# Side-chain replacements in a minibinder for a DUF7352 protein

Target, a DUF7352 domain-containing protein from Desulfogranum: MKTIRKYHLQPNKHQTIKLPTGSRILGVDAKGEDTPVLWALVDPEKDTELKSLALYATGTELPDDPGHYLGSFQLFDGTLEFHAFEEQTLSTQE

Starting design, a 91-residue minibinder: MSERAKEVRKELRRAMKKLARELKREVYKEVKERGASRDKGKFIDRPERRLNRKIKSIAKKRGVSEEEARDMLGWLIMYIIEIVAAIIAKA

Here is the predicted structure of the unmutated complex.
């Protein structure tokens, strides 16, 4: 049985979150509360795995391969704007 | 959840918005007037200390947890660090 869960993002350029295996990240949002979150479609009965995320401010330089785009969110009425990516975890060979 | 917490969060949000705009403008002006900075840390350390003092003042005045205020500060610090680095790299 799948459901949608909310995961709070942290103010770190790189971070990890624990998601059930096979989860699908639906997007990111702050919804005017200035509390950035990530929405995921999850099966709560599955074991968890770590997902690596990166956040970049608009106008900054990104690496050539930043990973899979998850969307953007704004804080403080649009004064801050960030873009979120799911990084491919390059733990040596797997 | 509480109305008091929501009102303090709104006040912090407005303060952060104003501070971010001011600091961004100051960094652009400093780089434009002086070129690439010899002391890049000066652009980051002062904004961070100023924001930290402001956040502590607002949290103390309103009686809200420093954890919530520090979360908002963290997002602003991360943003300023990234923007300052981008400005310096282009100079």
């Amino acid at each position: 049985m799948k459901t949608i869960r909310k995961y709070h993002l942290q103010p770190n350029k790189h971070q990890t979150i624990k998601l059930p295996t096979g989860s699908r990240i639906l997007g990111v949002d702050a919804k005017g509360e200035d509390t950035p979150v990530l929405w995921a479609l999850v099966d709560p009965e599955k074991d968890t795995e770590l997902k690596s995320l990166a956040l970049y401010a608009t106008g900054t330089e990104l690496p050539d391969d930043p990973g899979h785009y998850l969307g953007s969110f704004q804080l403080f009425d649009g004064t801050l704007e960030f873009h979120a990516f799911e990084e491919q975890t390059l733990s040596t060979q797997e | 959840m509480s109305e008091r917490a929501k009102e303090v969060r709104k006040e912090l949000r407005r303060a952060m918005k104003k501070l971010a705009r001011e600091l961004k403008r100051e960094v652009y002006k400093e780089v434009k007037e002086r070129g690439a900075s010899r002391d890049k840390g000066k652009f980051i350390d002062r904004p961070e200390r100023r924001l930290n003092r402001k956040i502590k003042s607002i949290a103390k005045k309103r009686g809200v947890s420093e954890e919530e205020a520090r979360d908002m500060l963290g997002w602003l610090i991360m943003y300023i660090i990234e923007i300052v680095a981008a400005i310096i790299a282009k100079a």

The site combined target strands, bearing Leu55, Ala57, Phe73, Leu75, Leu80 and Phe82, with loops bearing Leu9 to Lys13, Asp34, Pro36, Thr60, Phe76 and Asp77. Binder helix 3 laid Trp75, Met78 and Tyr79 against its largely nonpolar surface, while helix 1 reached the loops around target Asp34 and Phe76. All structures and outcomes here came from a prediction model, and real binding may differ.

## R21L and L76F

With R21L and L76F, predicted binding was about unchanged, and neither replacement was kept. Binder Arg21 had only grazed target Thr79, and leucine found no lasting partner. The binder's new Phe76 still touched target Leu80 and added target Phe76, but binder Met16 and Lys17 lost their packing on that loop. Gains and losses may have cancelled.

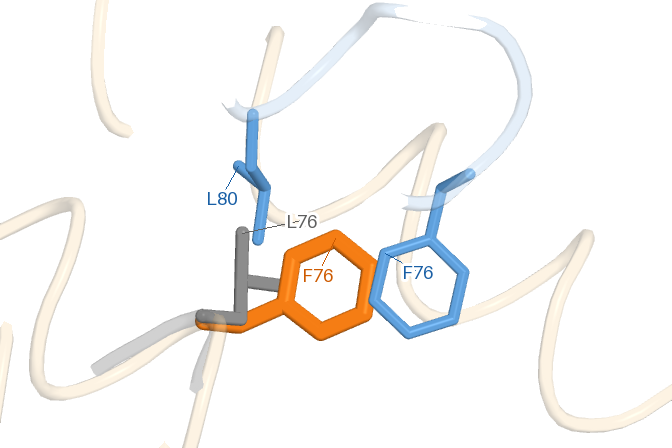
L76F beside target Phe76 and Leu80, with the old side chain gray, the new one orange and target residues blue. Each close-up shows one of several predicted models, with close polar atoms joined by dashes; the text goes by what most predictions agree on, which may be fewer bonds.

## D71E

D71E made no appreciable difference in the prediction and was dropped. Neither acid at this helix 3 position held a steady contact with the target, so the extra length apparently had nothing to reach.

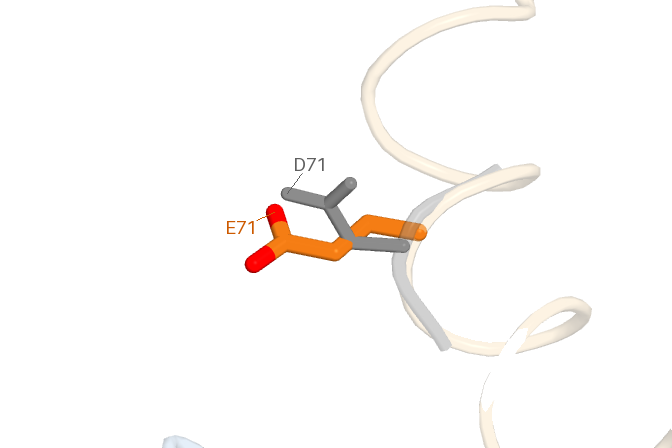
D71E, with no target residue near enough to draw.

## G74L and W75L

The G74L and W75L mutant came out far behind the starting design, and the model could not place it reliably. Binder Trp75 had spanned target Leu9, Gln10, Pro11, Pro36, Leu55, Phe73, Leu75 and Phe82, a surface leucine is probably too small to cover. Replacing binder Gly74 also added bulk near target Pro11, so either change could have been responsible.

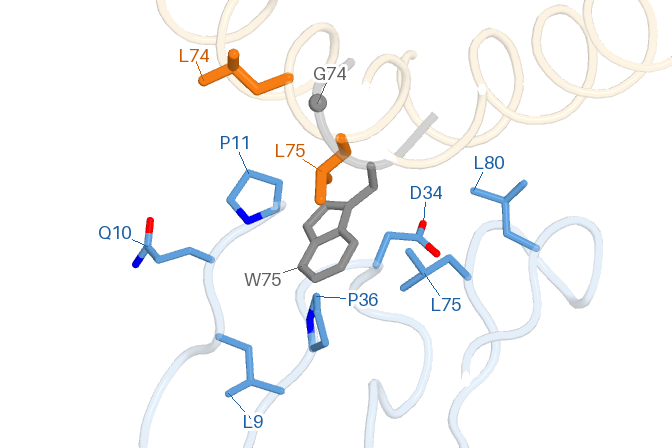
W75L and G74L with target Leu9, Gln10, Pro11, Asp34, Pro36, Leu75 and Leu80.

## R13Y and L76F

R13Y with L76F finished roughly level in the prediction, leaving the starting design in place. Binder position 13 traded a salt bridge to target Asp34 for packing on target Phe76, and binder Arg9 took over the bridge. The binder's new phenylalanine touched target Thr79 and Leu80. As in the earlier L76F mutant, binder Met16 and Lys17 lost contacts, perhaps offsetting the gains.

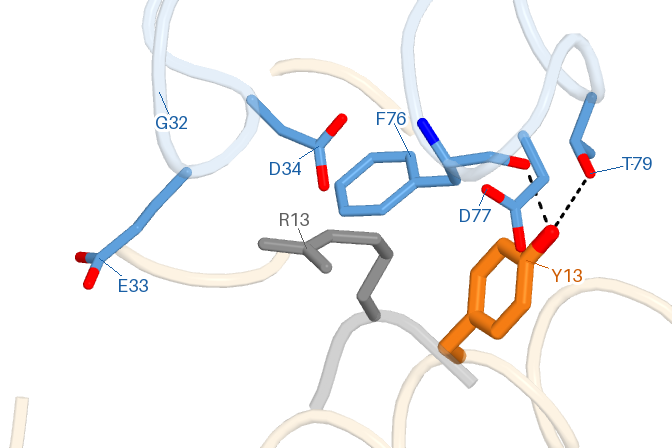
R13Y among target Gly32, Glu33, Asp34, Phe76, Asp77 and Thr79.

## R13N

R13N alone strengthened predicted binding and became the best design so far. The binder gave up this position's salt bridge to target Asp34, and the asparagine rested against target Phe76. Exposed salt bridges often contribute little because water competes for both charges, and a short, neutral side chain may have fitted more easily beside the ring.

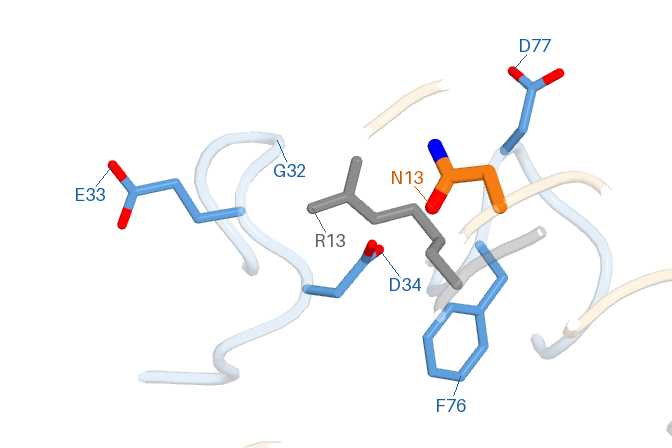
R13N with target Gly32, Glu33, Asp34, Phe76 and Asp77.

## M78L and E82Q

Adding M78L and E82Q put the mutant ahead in the prediction, and both were carried forward. Binder Leu78 kept methionine's contacts with target Pro11, Asn12, Lys13 and Phe82, though not Leu55. Binder Gln82 lost the salt bridge to target Lys13 but hydrogen-bonded to the backbone of Leu55 and Ala57, lying against Tyr56 and Ala57.

Unlike glutamate, glutamine can both donate and accept hydrogen bonds, which suits exposed strand backbone. That was a plausible source of the gain, although neither replacement was tested alone.

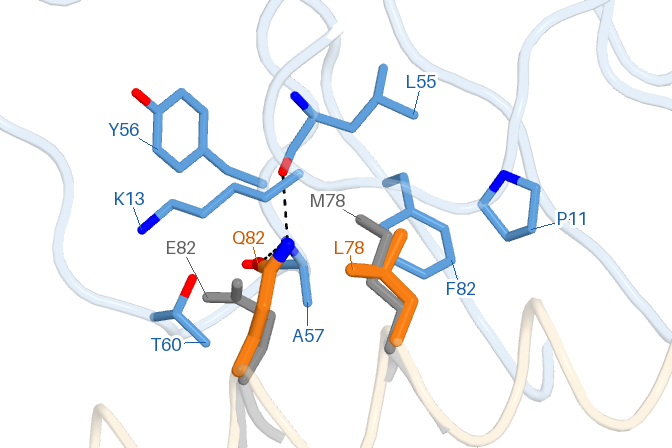
M78L and E82Q with target Pro11, Lys13, Leu55, Tyr56, Ala57, Thr60 and Phe82.

## A20V and A86T

A20V and A86T were together expected to help, and this mutant became the best design so far. On binder helix 1, Val20 settled against target Thr79, which alanine had scarcely reached. On helix 3, Thr86 preserved the contact with target Thr60. Both slightly larger, branched side chains may have filled space at the interface's margins.

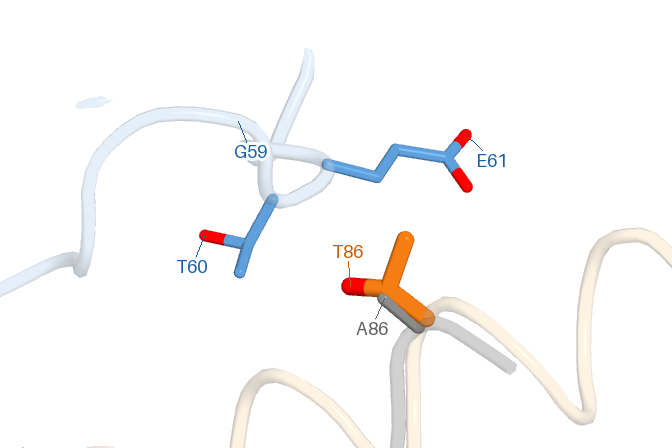
A86T beside target Gly59, Thr60 and Glu61.

## N13R and M72I

Predicted binding weakened with N13R and M72I, so both were discarded. Binder Asn13 had by then been touching target Phe76 and Asp77; arginine restored the Asp34 salt bridge but lost Asp77. Binder Ile72 met target Phe76 just as methionine had. The result agreed with the earlier preference for asparagine, though isoleucine may have shared the cost.

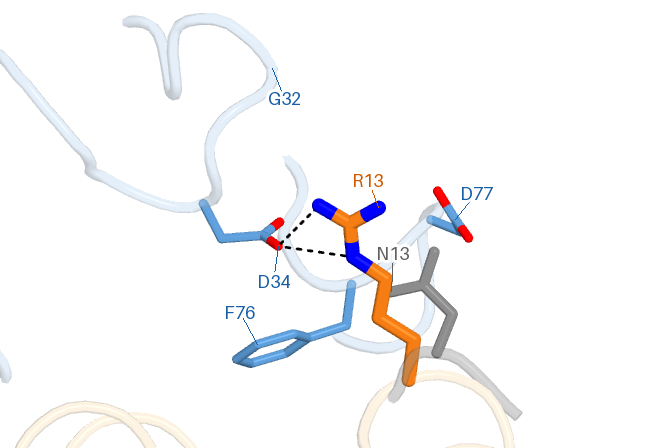
N13R with target Gly32, Asp34, Phe76 and Asp77.

## N13R and M16V

Paired with M16V, N13R again came out behind in the prediction. Binder Arg13 formed salt bridges to target Asp34 and Asp77 and a hydrogen bond to the Gly32 backbone, while binder Val16 stayed on target Phe76. These richer contacts did not explain the decline. Immobilizing a long arginine may have been costly, as may valine's poor helix propensity.

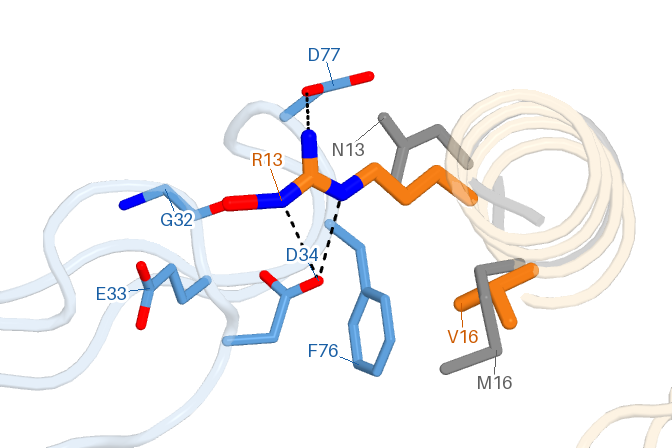
N13R and M16V with target Gly32, Glu33, Asp34, Phe76 and Asp77.

## R9Q and E68R

The combination of R9Q and E68R gave stronger predicted binding and took over as the best design so far. Binder Gln9 held target Asp34 through a hydrogen bond in place of a salt bridge. On helix 3, binder Glu68 had lacked a steady partner, whereas Arg68 lay against target Glu33. Exchanging a negative charge for a positive one probably suited this acidic loop, even without a salt bridge.

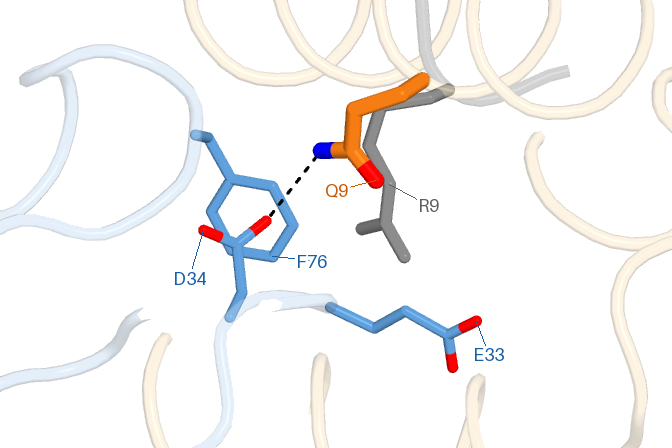
R9Q with target Glu33, Asp34 and Phe76.

## W75Q and Q82G

W75Q with Q82G fell far behind in the prediction, with no dependable bound arrangement. The binder lost both the broad ring that covered the target's nonpolar patch and the amide that bonded to its Leu55 and Ala57 backbone. Glycine also tends to destabilize helices. These effects could not be separated.

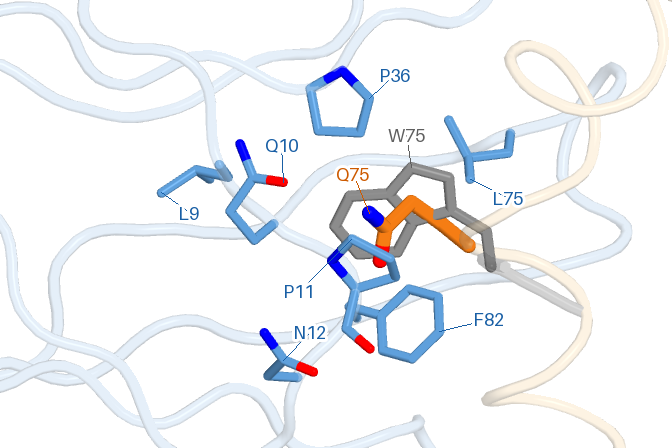
W75Q, laid onto the earlier design's pose, with target Leu9, Gln10, Pro11, Asn12, Pro36, Leu75 and Phe82.

## R68I

On its own, R68I was expected to hurt and was not kept. Isoleucine lost the contact with target Glu33, and new packing between binder Leu76 and target Leu80 did not compensate. This isolated a benefit of arginine over isoleucine, probably its reach and charge near the acidic loop.

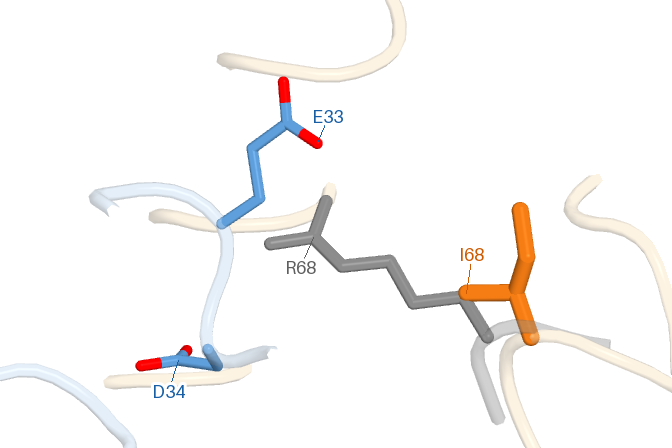
R68I near target Glu33 and Asp34.

## M16K and I83V

Predicted binding was much weaker with M16K and I83V. Binder position 16 left target Phe76 to form a salt bridge with Asp34, and binder Gln9 and Asn13 lost their contacts. New ones elsewhere, including a bridge from binder Lys17 to target Asp77, suggested that helix 1 had shifted. Binder position 83 only brushed the target before and after, making lysine the likelier cause, though unproven.

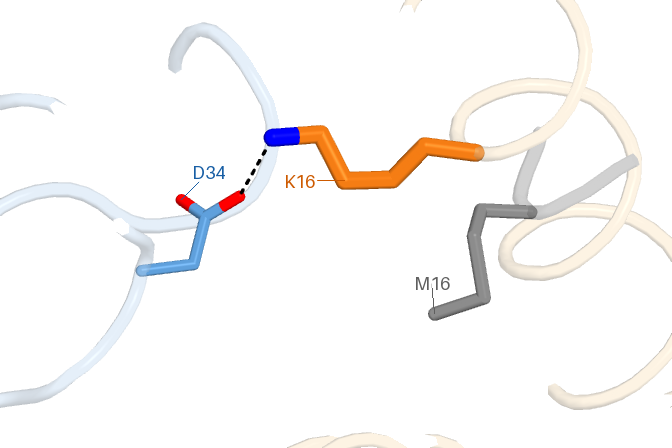
M16K beside target Asp34, with the old binder laid onto the new pose.

## N13D and Q82M

The N13D and Q82M mutant trailed the best design so far by a wide margin in the prediction. Binder Asp13 kept target Phe76 but lost Asp77, possibly through repulsion between acids. Binder Met82 touched target Lys13, Tyr56, Ala57 and Phe82, yet could not reproduce glutamine's backbone hydrogen bonds. New bonds from binder Arg68 to target Glu33 and Thr35 did not make up the difference.

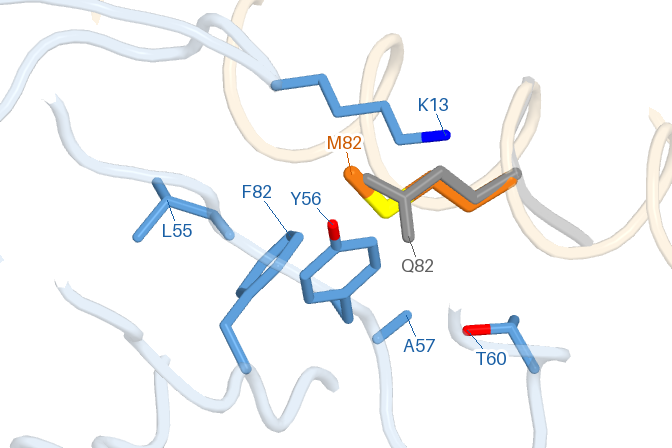
Q82M with target Lys13, Leu55, Tyr56, Ala57, Thr60 and Phe82.

## M16L and L78N

M16L and L78N sharply weakened predicted binding and left the binder's placement uncertain. Binder Leu78 had rested on target Pro11 and Phe82, where a polar asparagine would shed water with little in return. That seemed more disruptive than the conservative change at binder position 16, beside target Phe76, but the pair could not establish it.

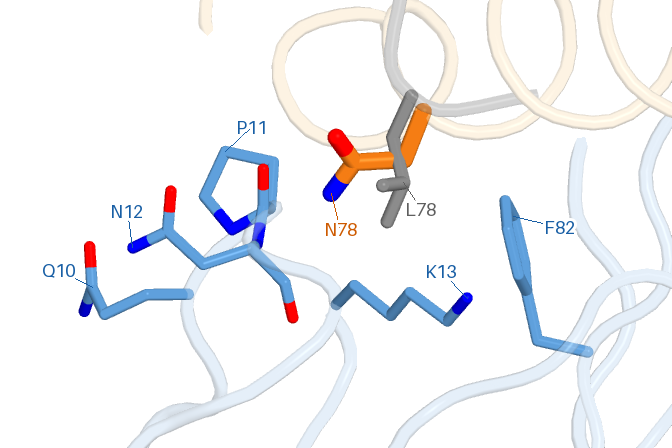
L78N, laid onto the earlier design's pose, with target Gln10, Pro11, Asn12, Lys13 and Phe82.

## K17S and M72F

K17S with M72F came out behind in the prediction. Binder position 17 stayed marginal to target Thr79, and binder Phe72 kept methionine's contact with target Phe76. Binder Leu12 and Arg68 gained contacts, while binder Thr86 lost target Thr60. The rigid ring may have nudged helix 3, but the contacts gave no clear explanation.

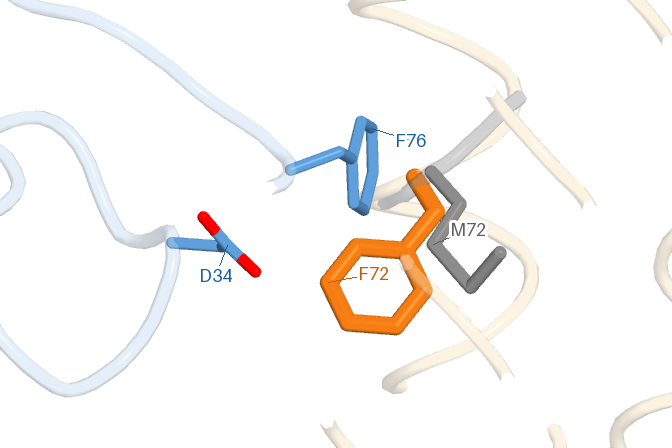
M72F with target Asp34 and Phe76.

## N13F and Q82L

A large drop in predicted binding followed N13F and Q82L. Binder Phe13 found no steady partner, and binder Gln9, Met16 and Val20 lost their hold on the target too. Binder Leu82, like methionine before it, broadened the packing but gave up the bonds to the target's Leu55 and Ala57 backbone. That recurring loss pointed to the amide's value, although position 13 changed both times.

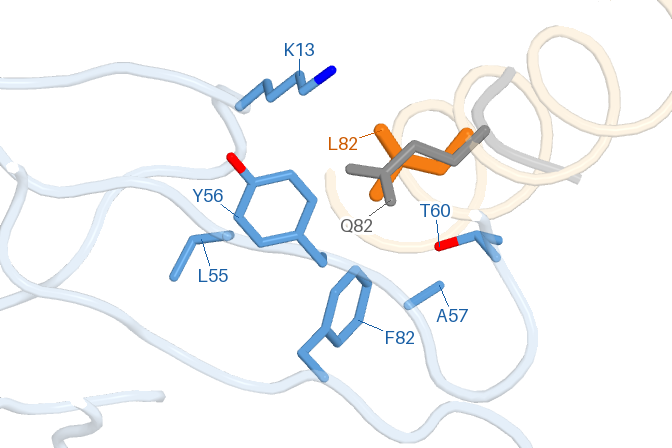
Q82L with target Lys13, Leu55, Tyr56, Ala57, Thr60 and Phe82.

## K17Y and W75F

Together, K17Y and W75F were expected to hurt. Binder Tyr17 hardly met target Thr79, much like lysine. Binder Phe75 retained most of tryptophan's partners but no longer reached target Leu55. The decline was milder than in the mutants carrying leucine or glutamine there, consistent with a need for a broad aromatic surface, though each carried another replacement.

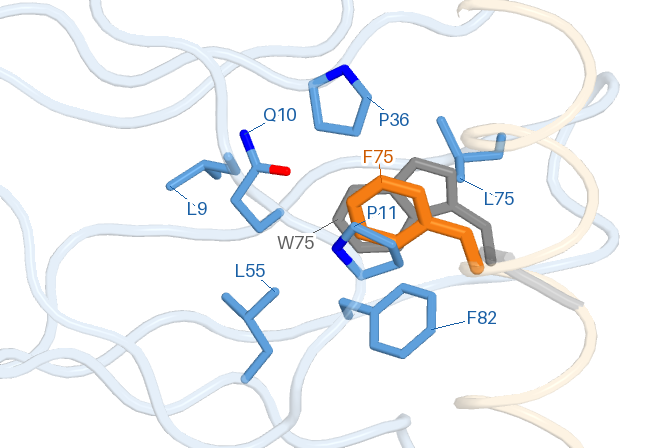
W75F with target Leu9, Gln10, Pro11, Pro36, Leu55, Leu75 and Phe82.

## V20Q

V20Q alone made predicted binding much weaker and was discarded. Binder Gln20 still touched target Thr79 and even hydrogen-bonded to its backbone, so lost contacts were not the explanation. The position may have favored a compact nonpolar group, with one new bond too little to repay confining a longer, polar side chain.

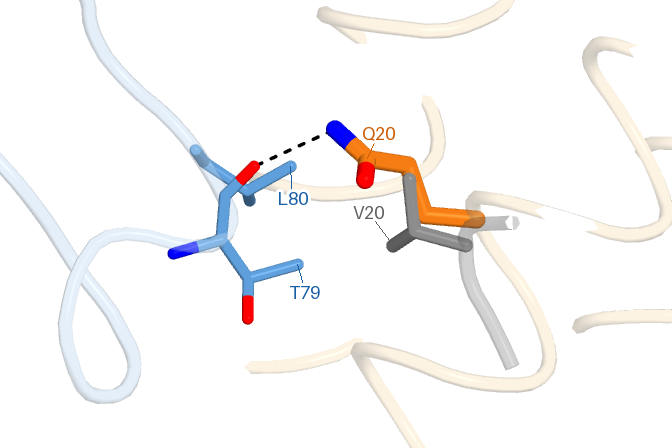
V20Q beside target Thr79 and Leu80.

## The resulting design

The best design overall carried R9Q, R13N, A20V, E68R, M78L, E82Q and A86T. It came out far ahead of the start in the prediction, with a confidently modelled interface.

Final sequence: MSERAKEVQKELNRAMKKLVRELKREVYKEVKERGASRDKGKFIDRPERRLNRKIKSIAKKRGVSEERARDMLGWLILYIIQIVATIIAKA

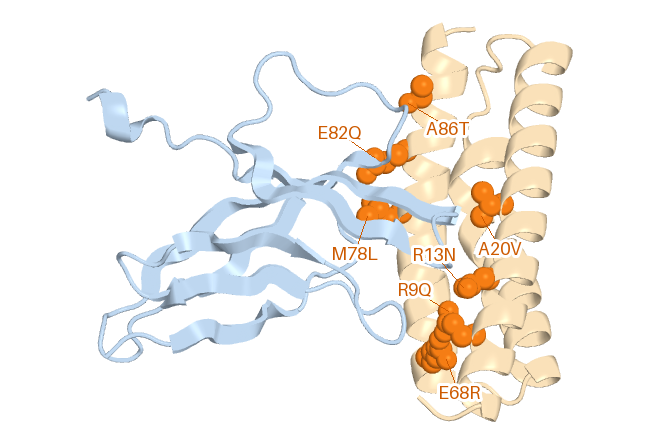
The final complex, with the target pale blue, the binder pale orange and side chains that differ from the start as orange spheres.

## What the target wanted from a binder

The predictions favored a nonpolar core on binder helix 3: Trp75 across the patch running from target Leu9 and Pro11 to Leu55 and Phe82, with Leu78 beside it. Binder Tyr79, never varied, covered target Ala57, Leu80 and Phe82. Further along, they favored designs with Gln82 bonding to the target's strand backbone and Thr86 against target Thr60.

Around target Phe76, the favored binder had a small, neutral Asn13 and flexible methionines at 16 and 72. Compact Val20 met target Thr79, while Gln9 and Arg68 faced the acidic loop at target Glu33 and Asp34.

The changes to avoid, judged by the predictions, were glutamine at binder position 20 and isoleucine at 68, each tested alone. Paired replacements also argued against shrinking Trp75, placing polar groups at 16 or 78, and removing the amide at 82. Extra salt bridges or hydrogen bonds were no guarantee of stronger predicted binding, since several mutants gained them and still fell behind.